# Tuning a nanobody against a RelE/ParE family toxin

Our target was a type II toxin-antitoxin system RelE/ParE family toxin from Hyphomicrobium sp.

The target sequence: MRIEFAAAAERELDEVVSYFEARRPGLGLAFAAEVASAVARIEQYPNARQSLSGGTRRCLLRKFEYGLVYQVRGDVATVYAVMHLRRRPTYWRSRLDTK

The starting nanobody, numbered sequentially along its chain: EVQLLESGGGLVQPGGSLRLSCAASGRTSSTYLMGWFRQAPGKGREFVATIIWSSGSTYYGDSVKGRFTISRDNSKNTAYLQMNSLRAEDTAVYYCAAATSILGLVIPTENYNYWGQGTQVTVSS

Here is the predicted structure of the unmutated complex.
Amino acid sequence: MRIEFAAAAERELDEVVSYFEARRPGLGLAFAAEVASAVARIEQYPNARQSLSGGTRRCLLRKFEYGLVYQVRGDVATVYAVMHLRRRPTYWRSRLDTK
Amino acid sequence: EVQLLESGGGLVQPGGSLRLSCAASGRTSSTYLMGWFRQAPGKGREFVATIIWSSGSTYYGDSVKGRFTISRDNSKNTAYLQMNSLRAEDTAVYYCAAATSILGLVIPTENYNYWGQGTQVTVSS
Repeated sequence: MRIEFAAAAERELDEVVSYFEARRPGLGLAFAAEVASAVARIEQYPNARQSLSGGTRRCLLRKFEYGLVYQVRGDVATVYAVMHLRRRPTYWRSRLDTK
Repeated sequence: EVQLLESGGGLVQPGGSLRLSCAASGRTSSTYLMGWFRQAPGKGREFVATIIWSSGSTYYGDSVKGRFTISRDNSKNTAYLQMNSLRAEDTAVYYCAAATSILGLVIPTENYNYWGQGTQVTVSS
């Protein structure tokens, strides 16, 4: 299983890491470590979580109120959002329209 | 087009210290992360430490946390790895690596774009 990030999700990751680093040095790296742990869980169990809408799934971070929204197609899991759990749950949906 | 040159490897006794340097040259303006990996005989590459080049924020692998320190000197385009309290299991070839994307923190092996030749560190009595 290969994991990749859509450009919008990569930008969100950079934005969230930058946000936490601005609050306290090292906190953004702690966030990135939690994202890495979530990526490892997706890689190991890509279909374990129930499908949401549009064939998407969400993997929650353990220490932050964020989740990775992803979709599995073949042997690739694509992360479409690094989503704060208090946001509208569908704000990323247009990102699935990329061809 | 970024070239990385490691130095500072060698033989050291357990409990000792060693400092590695990694000088970057070429098109270094796109560097997001500079970091260190290591590979012991018969094993895969293991993440050791990384630094966000612009902010200086650092992240460490669990096996080296508290013993190793990564730092940078932006004026020399050089990263350093200070290795203290060395143990036999730290014996490995140490590679400097650079990434152009934050993804080097979350999917490290696929997202470090540039690699040095490696420098041998041997911890033995």

Every structure and every effect on binding here was computed rather than measured, so take each as a plausible guess.

## Round 1: Positions 57 and 106

We began with glycine in place of the nanobody's Ser57 and isoleucine in place of Val106. The pair came out ahead in the prediction and became the parent sequence.

In CDR3, Ile106 kept valine's contacts with target Phe5, Leu13, Ala32 and Val35, and also reached Ala36 and Val39. Its extra carbon plausibly filled this hydrophobic patch better. In CDR2, Gly57 gave up a hydrogen bond to target Glu21, while binder Thr50 settled against target Leu29. Either substitution could have supplied the gain.

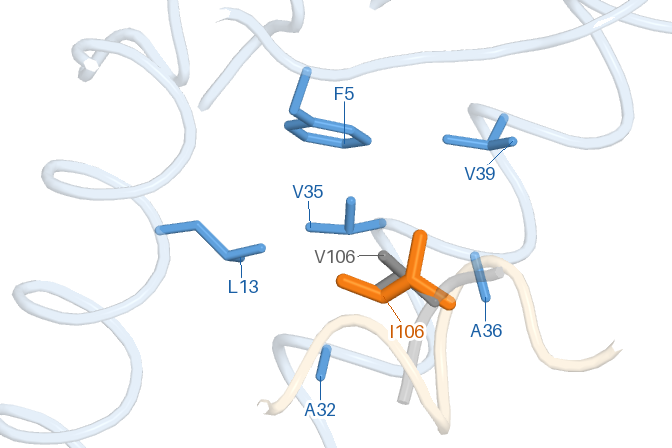
Isoleucine (new, orange) in place of Val106 (old, gray), with target Phe5, Leu13, Ala32, Val35, Ala36 and Val39 in blue. Dashes in these pictures mark polar contacts in a single prediction; a bond that most other predictions lack is treated as absent in the text.

## Round 2: Positions 57 and 101

Valine in place of Gly57, with asparagine in place of Ser101, was predicted to weaken binding.

Both newcomers found partners: Val57 rested on target Glu21, and Asn101 in CDR3 hydrogen-bonded to target Glu10. But binder Thr50 and Ile52 lost target Leu29, and Ile52 also left Glu21. The branched valine may have displaced CDR2.

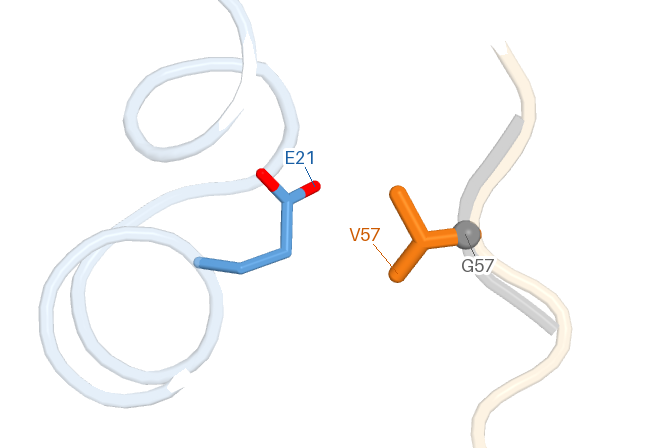
Valine in place of Gly57 beside target Glu21, with the old binder laid onto the new pose.

## Round 3: Positions 33, 59 and 101

Next came tyrosine in place of Leu33, histidine in place of Tyr59 and glycine in place of Ser101. The calculation disfavored them.

The smaller His59 in CDR2 retained target Leu29 and Ala33 but lost Ala30. Tyr33 in CDR1 only grazed the target, and Gly101 made no lasting contact. Thinner packing or a more flexible CDR3 could have been responsible.

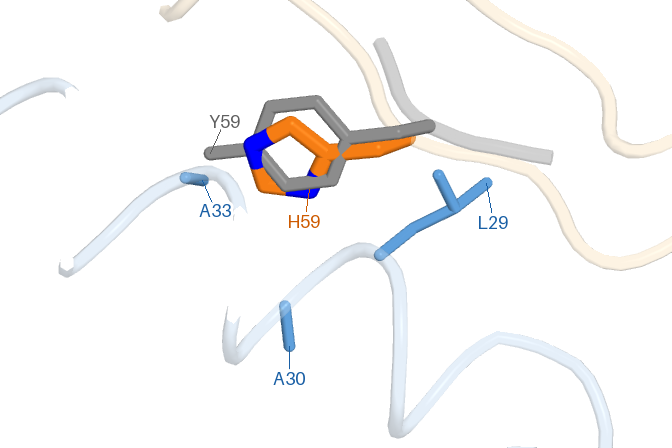
Histidine in place of Tyr59, with target Leu29, Ala30 and Ala33.

## Round 4: Positions 32 and 55

With phenylalanine in place of Tyr32 and alanine in place of Ser55, predicted binding was about level, and the parent sequence stayed.

Phe32 in CDR1 lay against target Asp14 and Val17, and CDR3 gained hydrogen bonds to Asp14. Meanwhile, Ala55 in CDR2 could not keep serine's hydrogen bond to target Glu21, and binder Tyr59 left target Ala30 and Ala33. Gains and losses apparently cancelled.

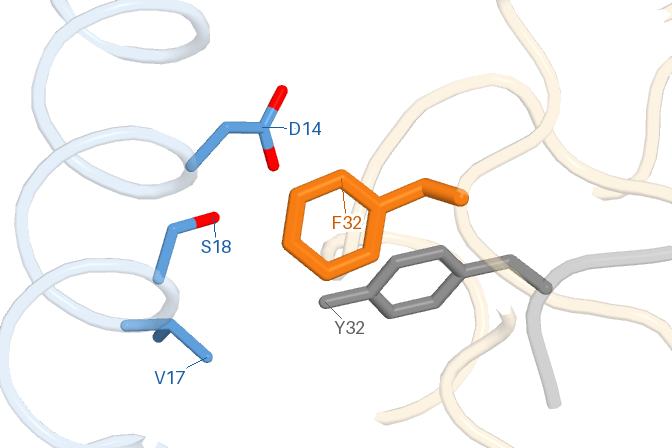
Phenylalanine in place of Tyr32, with target Asp14, Val17 and Ser18.

## Round 5: Positions 101 and 106

Alanine in place of Ser101 and glycine in place of Ile106 came out far behind in the prediction.

The variant had no reliable modelled pose, so we can only reason from the parent sequence. There, Ser101 merely brushed target Glu10, whereas Ile106 filled the hydrophobic patch. Removing that side chain was probably the greater loss.

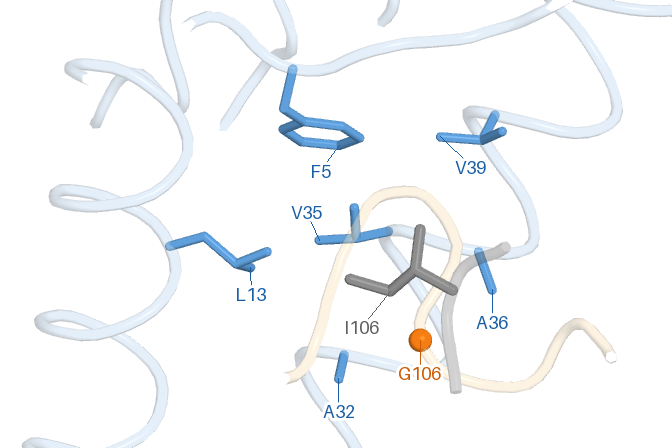
Glycine in place of Ile106, overlaid on the earlier pose, with target Phe5, Leu13, Ala32, Val35, Ala36 and Val39.

## Round 6: Positions 33 and 105

Methionine in place of Leu33, together with proline in place of Leu105, was strongly disfavored by the calculation.

Leu33 had hardly met the target, while Leu105 in CDR3 had leaned on target Ala32. Proline restricts the backbone and might have distorted the loop just before binder Ile106, though the new complex was too uncertain to tell.

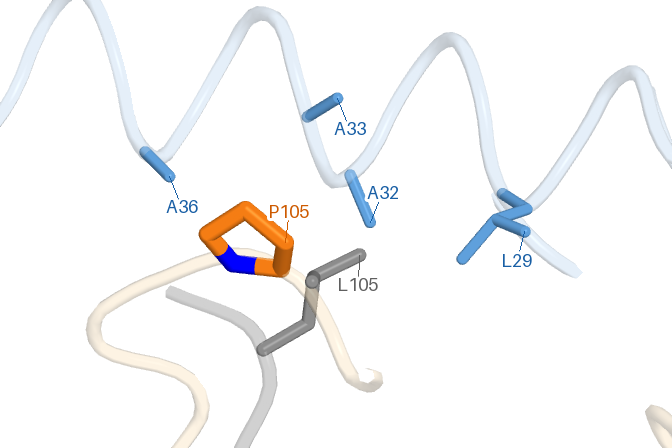
Proline in place of Leu105, with target Leu29, Ala32, Ala33 and Ala36.

## Round 7: Positions 50 and 101

A nanobody with isoleucine in place of Thr50 and aspartate in place of Ser101 was predicted to bind more weakly.

Asp101 put a negative charge near target Glu10, a likely source of repulsion. In CDR2, Ile50 also lost threonine's contact with target Leu29. A hydrogen bond gained between binder Tyr32 and target Asp14 evidently did not compensate.

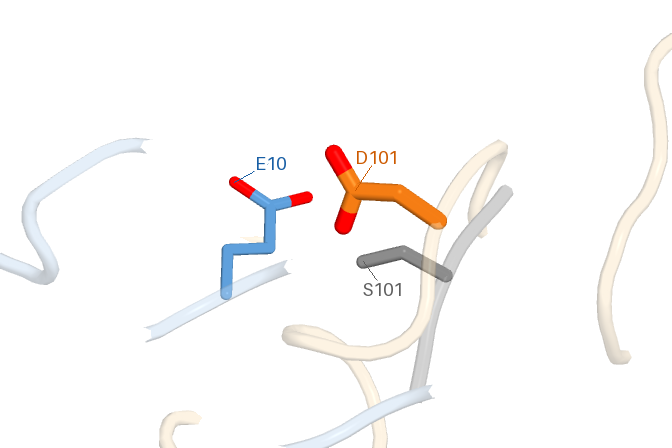
Aspartate in place of Ser101 beside target Glu10.

## Round 8: Positions 33 and 112

Alanine in place of Leu33 and arginine in place of Tyr112 were predicted to strengthen binding, and both entered the parent sequence.

The contacts did not explain why. Ala33 lost a faint touch on target Leu29, and position 112 in CDR3 had no steady partner before or after. Binder Ile106 even gave up target Phe5 and Val39.

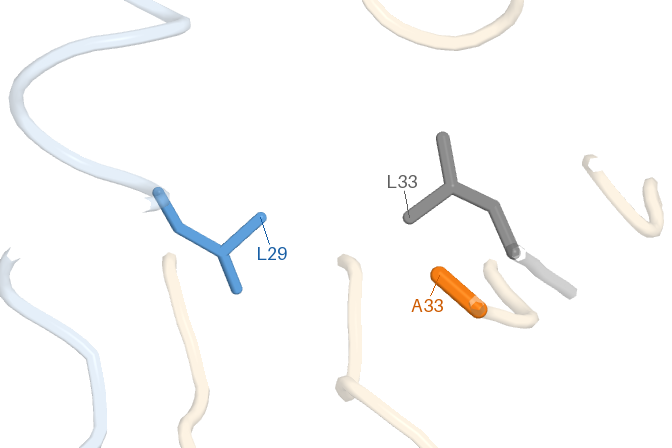
Alanine in place of Leu33, with target Leu29.

## Round 9: Positions 58 and 106

Glycine in place of Thr58 was paired with histidine in place of Ile106. This variant fell far behind in the prediction.

No trustworthy pose emerged. Thr58 in CDR2 had only skimmed the target, but Ile106 had nestled among target Leu13, Ala32, Val35 and Ala36. A flat, polar ring presumably suited those aliphatic neighbors poorly.

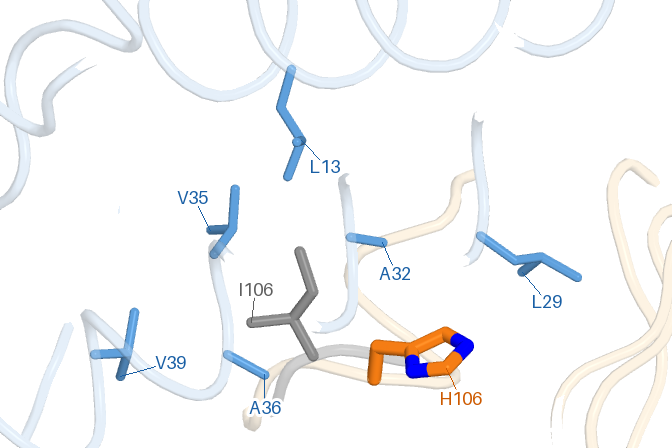
Histidine in place of Ile106, with target Leu13, Leu29, Ala32, Val35, Ala36 and Val39.

## Round 10: Positions 59 and 103

Phenylalanine in place of Tyr59 and proline in place of Leu103 were predicted to weaken binding greatly.

Tyr59 had covered target Leu29, Ala30 and Ala33, and Leu103 in CDR3 had met target Phe5 and Glu10. The new contacts were uncertain. Since phenylalanine preserved the ring, I suspected the proline, which both shortened a packing side chain and constrained the loop.

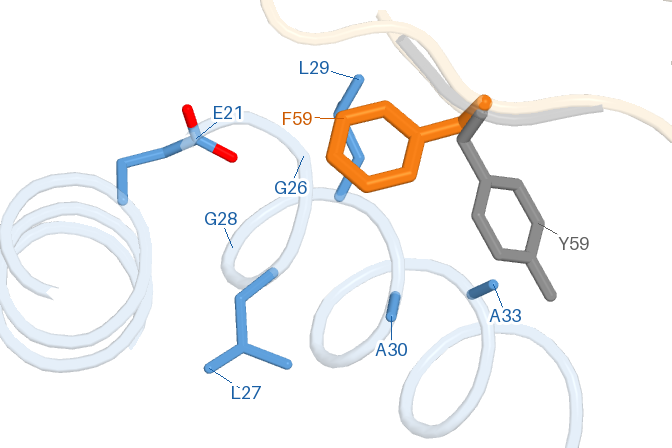
Phenylalanine in place of Tyr59, overlaid on the earlier pose, with target residues including Leu29, Ala30 and Ala33.

## Round 11: Positions 52, 101 and 109

This round brought valine in place of Ile52, threonine in place of Ser101 and serine in place of Thr109. The calculation favored the trio, which joined the parent sequence.

Val52 still lay against target Glu21 and Leu29, Thr101 still just brushed target Glu10, and position 109 in CDR3 remained without a steady partner. These conservative substitutions left no clue to the gain in the contacts.

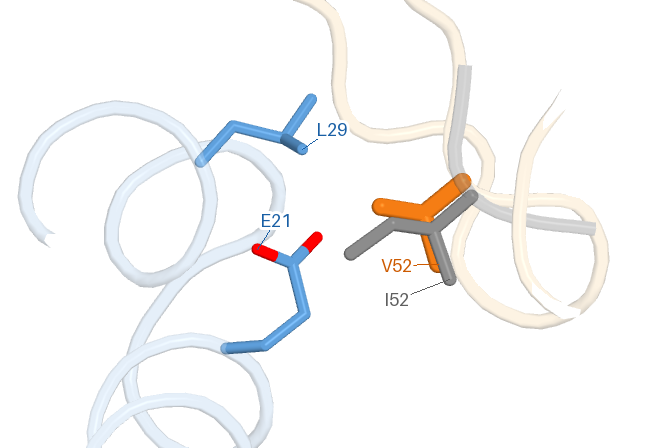
Valine in place of Ile52, with target Glu21 and Leu29.

## Round 12: Positions 58, 105 and 107

With valine in place of Thr58, aspartate in place of Leu105 and valine in place of Ile107, the nanobody was predicted to bind far more weakly.

It could not be placed with confidence. Leu105 had sat near target Leu29, a greasy neighbor for a charge, and Ile107 had engaged target Ile3 and Phe5, which valine might reach less well. Either change could have mattered, and Val58 was not ruled out.

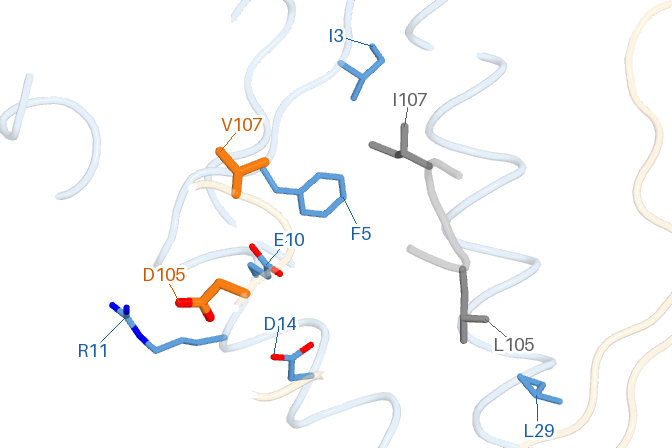
Valine in place of Ile107 and aspartate in place of Leu105, overlaid on the earlier pose, with target Ile3, Phe5, Glu10, Arg11, Asp14 and Leu29.

## Round 13: Positions 107 and 111

Leucine in place of Ile107 and aspartate in place of Asn111 left the prediction essentially unchanged, and neither was kept.

Leu107 held target Phe5 but lost Ile3, suggesting that these strand residues tolerated a different hydrophobic partner of equal size. Position 111 in CDR3 made no lasting contact in either form.

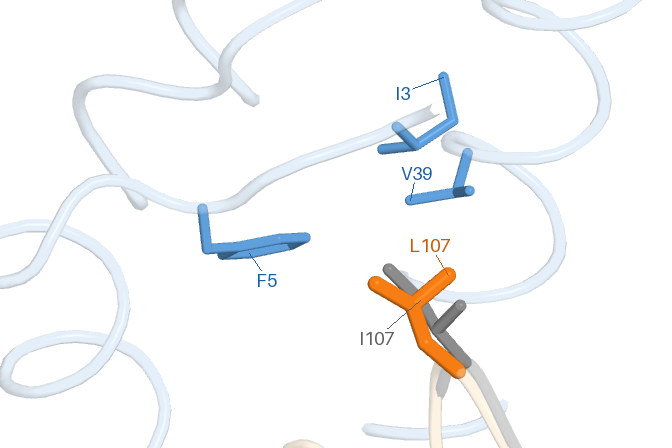
Leucine in place of Ile107, with target Ile3, Phe5 and Val39.

## Round 14: Positions 103 and 106

Then came phenylalanine in place of Leu103 and tyrosine in place of Ile106. The calculation disfavored them heavily.

Both original side chains had fitted against target Leu13 and its surroundings. The variant gave no dependable pose, but rigid aromatic rings may simply have been too bulky there.

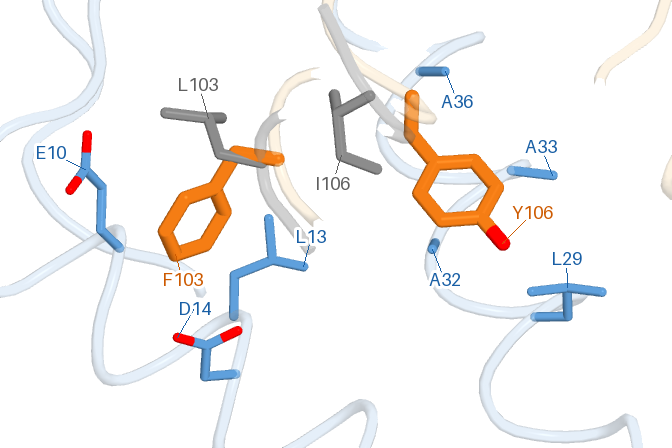
Tyrosine in place of Ile106 and phenylalanine in place of Leu103, with target Glu10, Leu13, Asp14, Leu29, Ala32, Ala33 and Ala36.

## Round 15: Positions 32 and 102

Tryptophan in place of Tyr32, with phenylalanine in place of Ile102, came out far behind in the prediction.

Ile102 in CDR3 had lain along a target helix at Leu13, Asp14 and Val17. Phe102 lost Leu13, and Trp32 lost even tyrosine's light contacts. Binder Ser55 also shifted its packing from target Glu21 to Pro25. The added bulk seemed to spoil the fit.

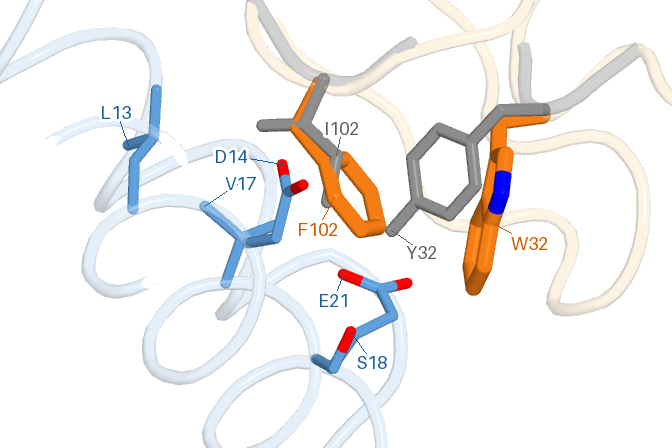
Phenylalanine in place of Ile102 and tryptophan in place of Tyr32, with target Leu13, Asp14, Val17, Ser18 and Glu21.

## Round 16: Positions 57, 58 and 102

Arginine in place of Gly57, serine in place of Thr58 and histidine in place of Ile102 were predicted to weaken binding sharply.

The modelled complex was unreliable. His102 may have been too polar for target Leu13 and Val17, and Arg57 may have crowded the spot where glycine had approached target Pro25 and Gly26.

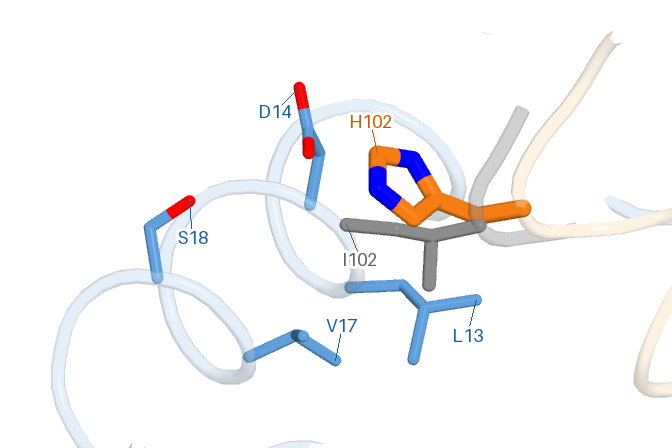
Histidine in place of Ile102, with target Leu13, Asp14, Val17 and Ser18.

## What the predictions favored

The best design came from round 11. It carried Ala33, Val52, Gly57, Thr101, Ile106, Ser109 and Arg112, and came out far ahead of the start in the prediction, with a confidently modelled interface.

Its sequence: EVQLLESGGGLVQPGGSLRLSCAASGRTSSTYAMGWFRQAPGKGREFVATIVWSSGGTYYGDSVKGRFTISRDNSKNTAYLQMNSLRAEDTAVYYCAAATTILGLIIPSENRNYWGQGTQVTVSS

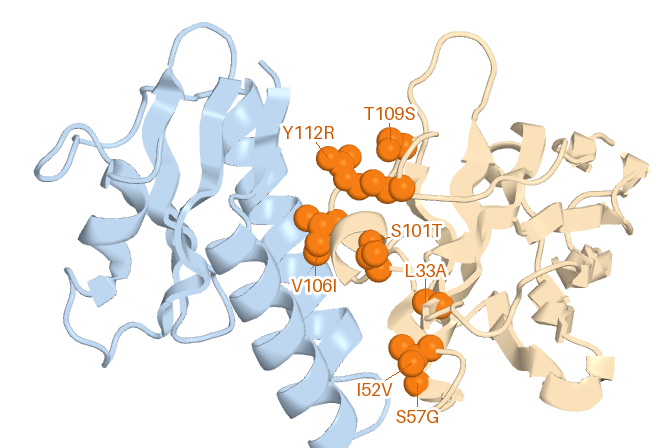
The final complex, with the target pale blue, the binder pale orange and the side chains that differ from the start as orange spheres.

So what did this target want? The predictions favored branched aliphatic side chains in CDR3: Ile102 on target Leu13 and Val17, Leu103 on Phe5 and Leu13, Ile106 among Leu13, Ala32, Val35 and Ala36, and isoleucine or leucine at binder position 107 on Phe5. In CDR2, they favored compact Thr50 and Val52 and aromatic Tyr59 around target Leu29, with glycine at 57 and the Ser55 hydroxyl bonding to target Glu21.

Because substitutions always came in groups, the warnings remained inferences. The calculation disfavored designs with aromatic rings at binder positions 102, 103 or 106, glycine at 106, proline at 103 or 105, aspartate at 101 or 105, or larger side chains at 57.